# Side-chain requirements of a nanobody interface with RsfS

A surface that mixes exposed leucines and aromatic rings with acidic side chains poses a chemical problem: a binder must cover the nonpolar groups without stripping water from charges it cannot compensate. The ribosomal silencing factor RsfS from Aquificota presented such a site, spread over helices, strands and loops. Nanobody candidates were each compared with the baseline, the best design up to that point. All structures and binding outcomes came from computation rather than experiment.

Target sequence: MATIEKLKTALQAASDKKAEEPVILDLRKLSALADFFLIISSSSDIHGRTIADEITKRLKEKGTIPLSVEGYDLGNWILIDYGDIIIHIFRPETRELYGLENLWIDAPRIEPVELLK

Starting nanobody sequence: QWQLVESGGGLVQAGGSLRLSCTASGFLSDVTYVGWYRQTAGNEREWVALIFSPDITLYADSVKGRFTISRDNAKNTVYLQMNSLKPEDTAVYYCTAVPIGETGPSGEYWGQGTPVTVSS

Backbone model:
Amino acid sequence: MATIEKLKTALQAASDKKAEEPVILDLRKLSALADFFLIISSSSDIHGRTIADEITKRLKEKGTIPLSVEGYDLGNWILIDYGDIIIHIFRPETRELYGLENLWIDAPRIEPVELLK
Amino acid sequence: QWQLVESGGGLVQAGGSLRLSCTASGFLSDVTYVGWYRQTAGNEREWVALIFSPDITLYADSVKGRFTISRDNAKNTVYLQMNSLKPEDTAVYYCTAVPIGETGPSGEYWGQGTPVTVSS
């Protein structure tokens, strides 16, 4: 499955489950960790797990399973690793504390509305 | 500025094990992530294993099931246990850490590297 199609599917799933403040970082020139990060906020630990479940469900229906899912049980930071994309589902205070967006402040950003067209 | 010092590299036969250590001058409990990259001659560094605080671990697909990353915050040390080593694991292994609150590439610290050679 192409990387951009994974991003679009994940973003649509998150949006349908009312994920907040999506940011997509293009890391291809900055980090070997992944090509892209999708960073989103949840309103509760349960909400974060609901978003993660929908993302993994829709990608599985398209034949793509994650390499790992971390932090699901606590829910304050859920990380879904697909290799080429890594999806971070944060509670807002945890998102601010770790500041991944500031760490890669120079990364180009993809506008979520452009992907969802 | 943070300093990171790797140790534990060396020569080992295929199928063998090594344990790498990395000691940090800053507190490893205060990182966004810490972990290991490796580099073979003529290639870019590739990530191997990372710990994101609080204890989220990620492994590259090529090492999953064979390598285990861990940390001991009291000793300010991160470890890479490498089992079932293969010749393709031959590389210089680098420790990296990113303190919480750092912005941009200057927030990423690297050790000098420890060479690992896996003979067939």

Residues were numbered sequentially along each chain, not by an antibody scheme.

## 1. P54I/V98I

With P54I/V98I, the binder was predicted to hold the target far less firmly. In the baseline, CDR2 residue P54 grazed target W77 and Y98, while CDR3 residue V98 rested against target L103. The candidate could not be placed reliably, so crowding by either isoleucine remained a conjecture. The starting design was retained.

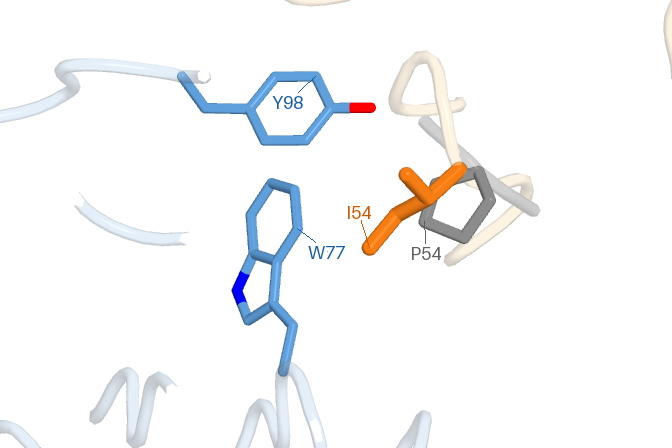
P54I beside target W77 and Y98, with the old side chain gray, the new one orange and target residues blue. Dashes in these pictures mark polar contacts in a single prediction; the text follows the consensus of the predictions, so the two can differ.

## 2. E102V/G104S

With E102V/G104S in place, the modelled binder appeared to outbind the baseline. In CDR3, G104 had formed backbone hydrogen bonds with target N102 and L103; serine kept the bond to L103 and also packed against it. Binder position 102 stayed peripheral but lost its charge. Either change may have helped, and both were carried forward.

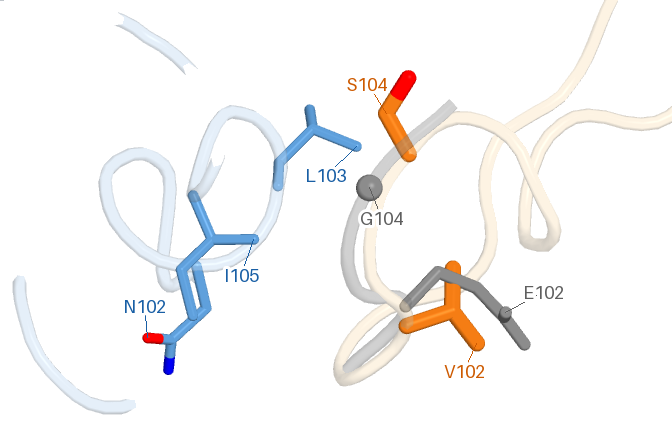
G104S and E102V near target N102, L103 and I105.

## 3. L50V/V102F

The predicted interface after L50V/V102F was plausibly less stable. The shorter V50 in CDR2 still reached target L33, perhaps less snugly, while phenylalanine at binder position 102 lost the marginal contact with target L103. Neither mutation was kept.

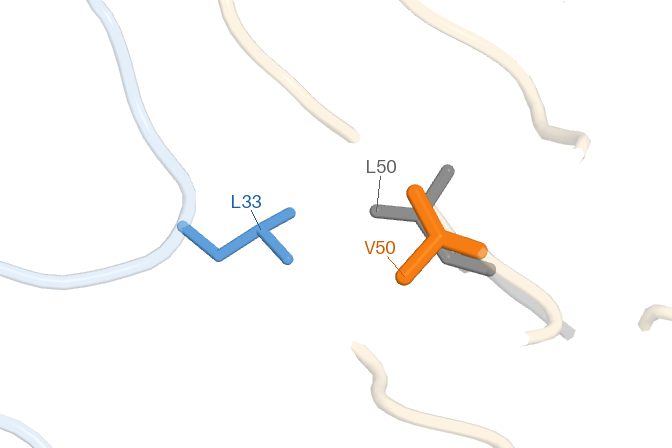
L50V beside target L33.

## 4. I100V

When I100V was introduced, the computed verdict for binding was impairment. CDR3 residue I100 had spanned the target's helical L97 and Y98, whereas valine, one carbon smaller, reached only Y98. Binder S104 also ceased packing against target L103. Reduced nonpolar coverage probably explained the loss, and the baseline stood.

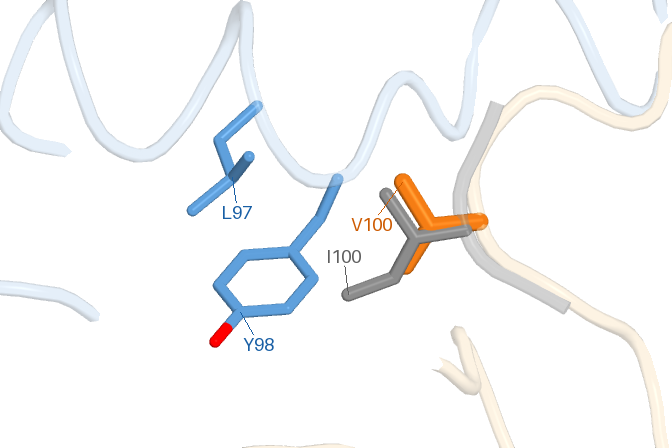
I100V beside target L97 and Y98.

## 5. I56L/I100V

With I56L/I100V, the binder was predicted to hold the target more firmly. CDR2 residue L56 met target E70, W77 and L79, as isoleucine had, and V100 here retained both target L97 and Y98. Binder T57 gained a backbone hydrogen bond to target E70, and binder L58 shifted from target L79 to I86. Meanwhile, binder P54 lost its packing against target W77, and S104 its bond to target L103.

Since I100V alone had been unfavorable, the gain pointed to I56L, whose different branching may have let CDR2 settle better against the target's strands. Both mutations entered the baseline.

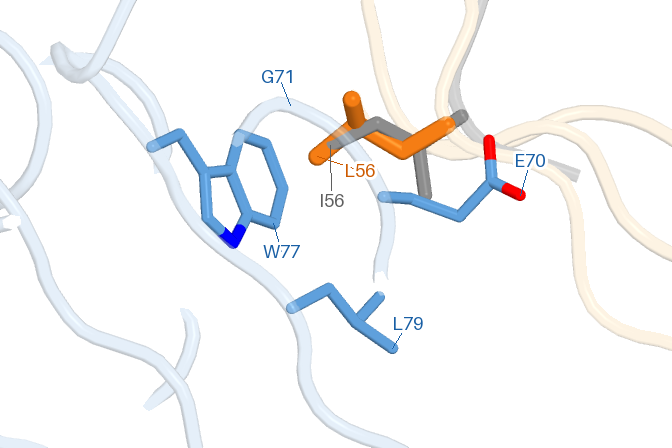
I56L among target E70, G71, W77 and L79.

## 6. Y33L/T57F

With Y33L/T57F in place, the modelled binder appeared to underperform the baseline severely. CDR1 residue Y33 had covered target L103 and W104, and the backbone of binder T57 had bonded to target E70. No dependable complex emerged, leaving open whether removing one ring or adding another did the harm. The pair was dropped.

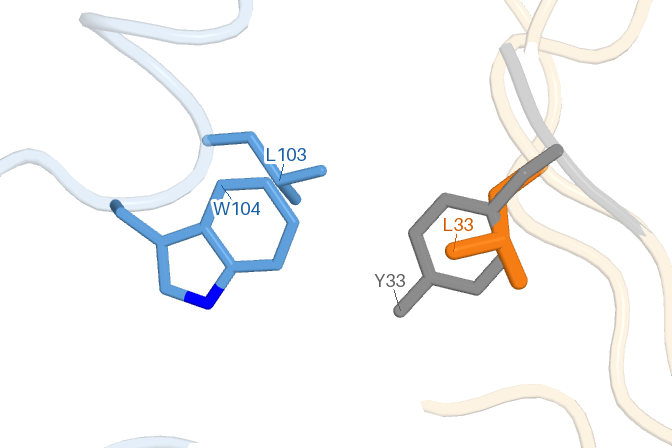
Y33L, laid onto the earlier design's pose, near target L103 and W104.

## 7. L50R/S104Y

The interface after L50R/S104Y was predicted to be far less stable, and the candidate was set aside. Binder L50 had lain against target L33, with S104 just reaching target L103. The new binding geometry was uncertain, but a charge beside leucine or a bulky ring near the target backbone could each have been costly.

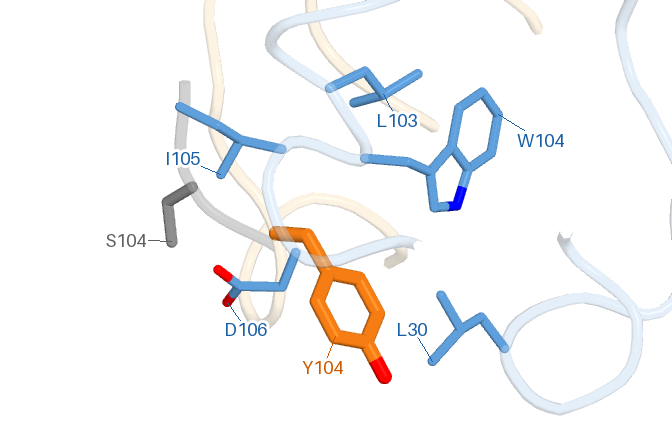
S104Y near target L30, L103, W104, I105 and D106.

## 8. S53H/T57V

When S53H/T57V was introduced, the computed verdict was severe impairment. In CDR2, H53 kept serine's packing against target Y98 and added a hydrogen bond to it, while V57 preserved the backbone bond to target E70. Binder L58 moved from target I86 to L79, and binder T103 gained packing against target N102. These contacts did not explain the loss, and the baseline was unchanged.

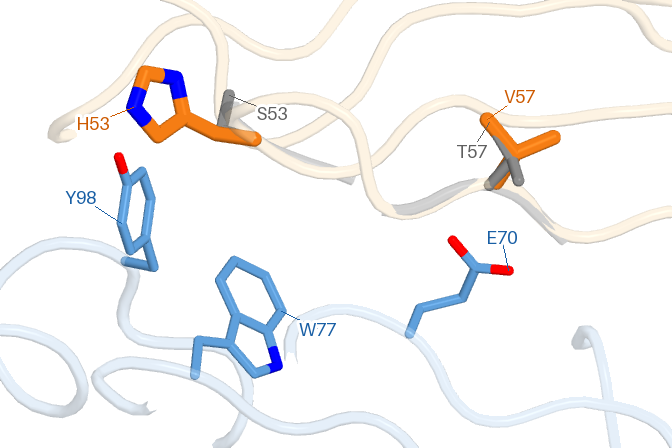
S53H and T57V near target E70, W77 and Y98.

## 9. D55L/T103D

With D55L/T103D, the binder was expected to hold the target far less firmly. CDR2 residue D55 had only brushed target E70, as CDR3 residue T103 had target N102 and I105. Such light contacts offered no clear explanation, and the candidate, which lacked a reliable binding orientation, was discarded.

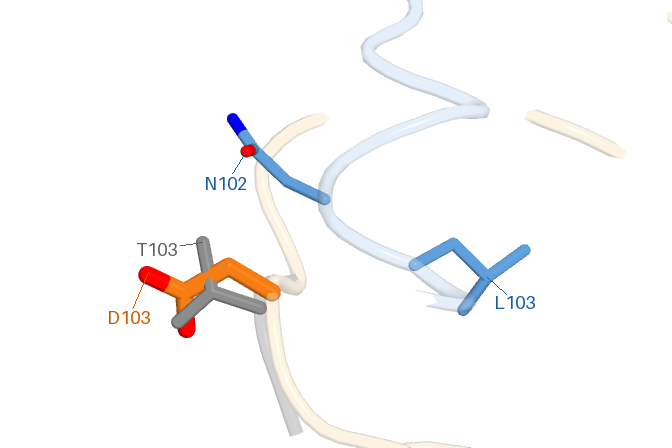
T103D beside target N102 and L103.

## 10. L50M/S53L

With L50M/S53L in place, the modelled binder appeared to fall far short of the baseline. Binder L50 and S53 had contacted target L33 and Y98, respectively, but their replacements could not be located with confidence. As with histidine, extra bulk at position 53 was a possible cause, although methionine could also have contributed. Neither was retained.

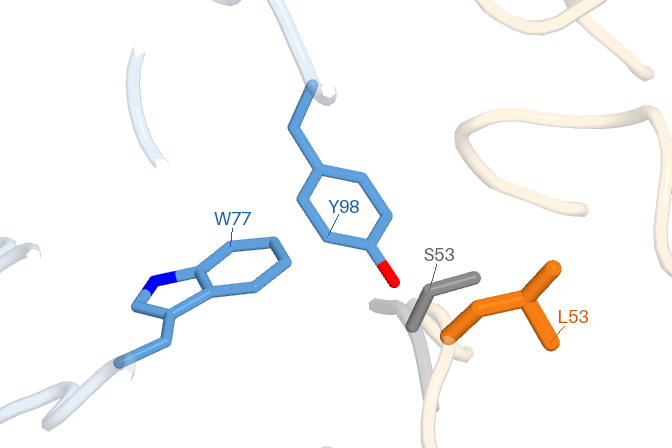
S53L beside target W77 and Y98.

## 11. L56I/P105V

The computed interface after L56I/P105V was plausibly much less stable. In CDR3, P105 had skimmed target L103 and D106; valine packed against target L103 and W104 and bonded to the L103 backbone. Binder I56 kept leucine's partners, but F52 lost target L79 and T57 lost its backbone bond to target E70. Poorer seating of CDR2, or the loss of proline's rigidity, may have outweighed the new contacts. The baseline stood.

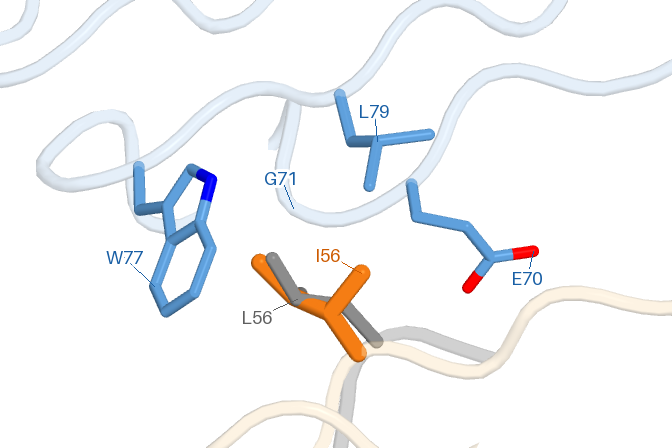
L56I among target E70, G71, W77 and L79.

## 12. T32V/V100I

When T32V/V100I was introduced, the predicted verdict was improvement. In CDR1, T32 had packed against target Y98, whereas valine lightly touched target W77, Y98, L100 and L103. The restored binder I100 engaged target Y98 but not L97, and Y33 lost its packing against target L103, so contacts alone did not explain the gain. Exchanging a hydroxyl for a methyl may have suited these nonpolar surroundings, though isoleucine had already outperformed valine at position 100. Both mutations were carried forward.

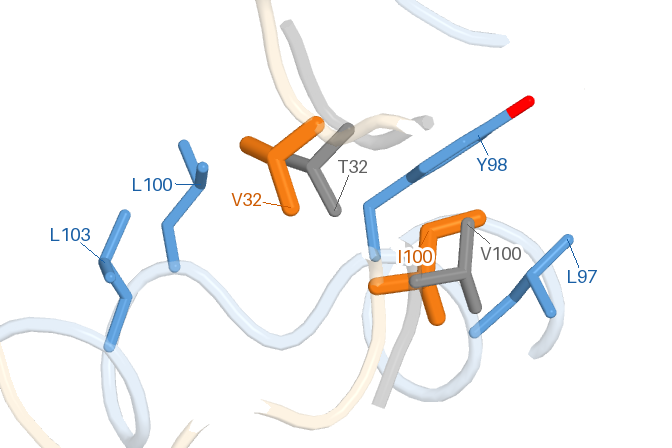
T32V and V100I near target L97, Y98, L100 and L103.

## 13. S53V

With S53V, the binder was predicted to hold the target less firmly. Valine lay against target Y98 just as serine had, which suggested a cost from its branched bulk or missing hydroxyl. The mutation was not kept.

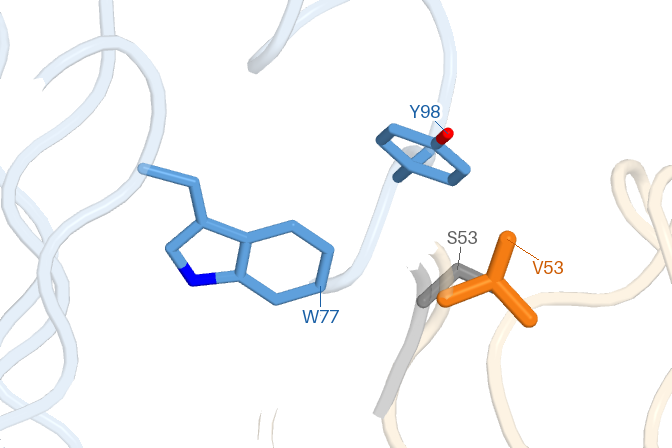
S53V beside target W77 and Y98.

## 14. S53G

With S53G in place, the modelled binder appeared to outbind the baseline. Glycine gave up serine's packing and only grazed target W77 and Y98, but binder V32 now packed against target L103. Removing the side chain may have let neighboring loops fit more closely, consistent with the poorer results of every candidate with a larger residue here. S53G joined the baseline.

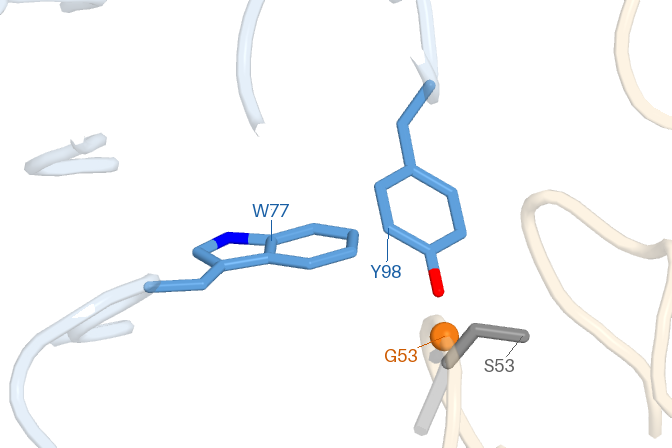
S53G beside target W77 and Y98.

## 15. V102W

The predicted interface after V102W was plausibly less stable. Like valine, tryptophan made only glancing contact with target N102 and L103. The large ring apparently added nonpolar surface without burying it against the target, and valine was retained.

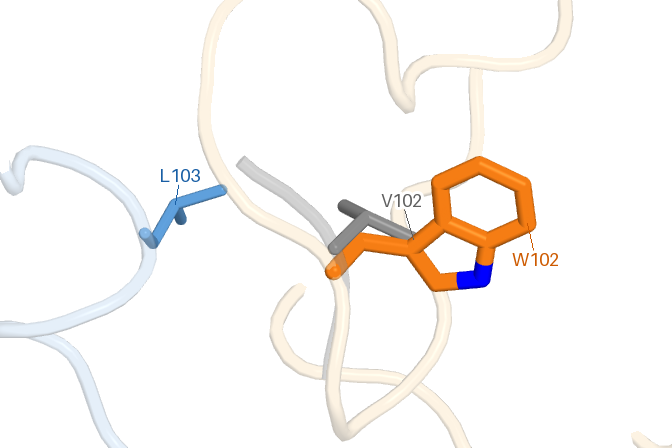
V102W beside target L103.

## 16. I100V/G101R

When I100V/G101R was introduced, the computed verdict was impairment. Binder V100 kept target Y98 but lost L97, and arginine forfeited glycine's slight contact with target N102. Binder Y33 regained target L103, while S104 lost both its bond and its packing there. The losses resembled those of I100V alone, leaving arginine's role unresolved. Neither mutation was adopted.

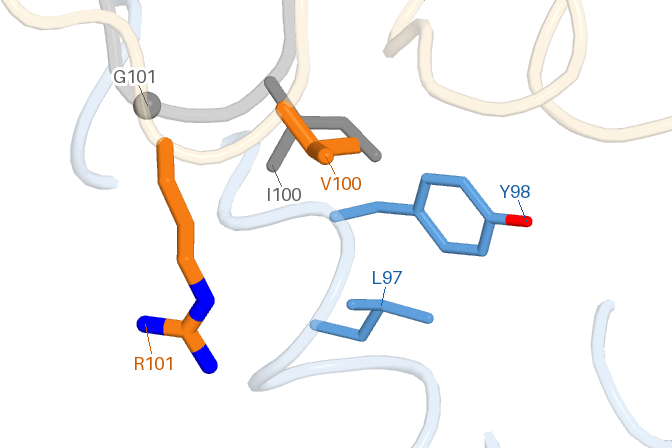
I100V and G101R near target L97 and Y98.

## What the target wanted from a binder

The best design was candidate 14, which differed from the start by T32V/S53G/I56L/E102V/G104S. It was predicted to bind far better, through a confidently modelled interface.

Final sequence: QWQLVESGGGLVQAGGSLRLSCTASGFLSDVVYVGWYRQTAGNEREWVALIFGPDLTLYADSVKGRFTISRDNAKNTVYLQMNSLKPEDTAVYYCTAVPIGVTSPSGEYWGQGTPVTVSS

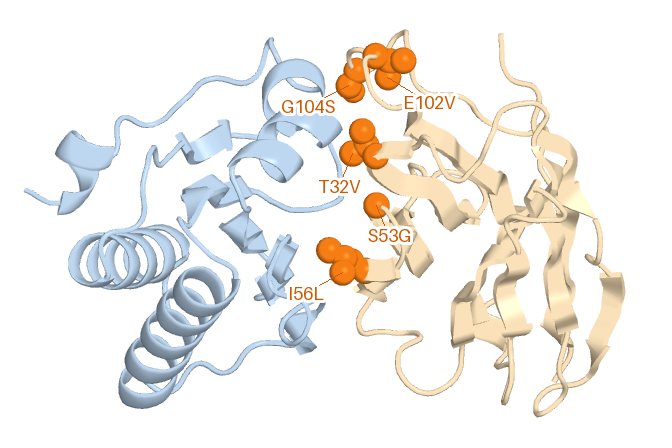
The final complex, with the target pale blue, the binder pale orange and side chains differing from the start as orange spheres.

The predictions favored nonpolar coverage edged by hydrogen bonds. On the target's strands, binder F52 and L56 covered W77 and L79, with leucine preferred to isoleucine at 56, while binder T57 bonded to target E70 and L58 lay against target D81. Framework W47 and CDR2 L50 covered target L33, and W47 and K64 bonded to the backbones of target A32 and L67, respectively.

On the helical side, the predictions favored isoleucine over valine at binder position 100, against target L97 and Y98. The best design set the compact V32 and V98 against target L103, the aromatic Y33 against target W104, and T103 against target N102, with the small S104 bonded to the target L103 backbone. Binder position 53 fared best as glycine.

The predictions argued against bulk at binder position 53 and large aromatics at 102. Candidates replacing binder Y33, L50, P54, D55, T57, V98, T103 or P105 also fared poorly, although these mutations were tested only in pairs. Overall, shape appeared to matter more than added hydrophobicity or additional contacts.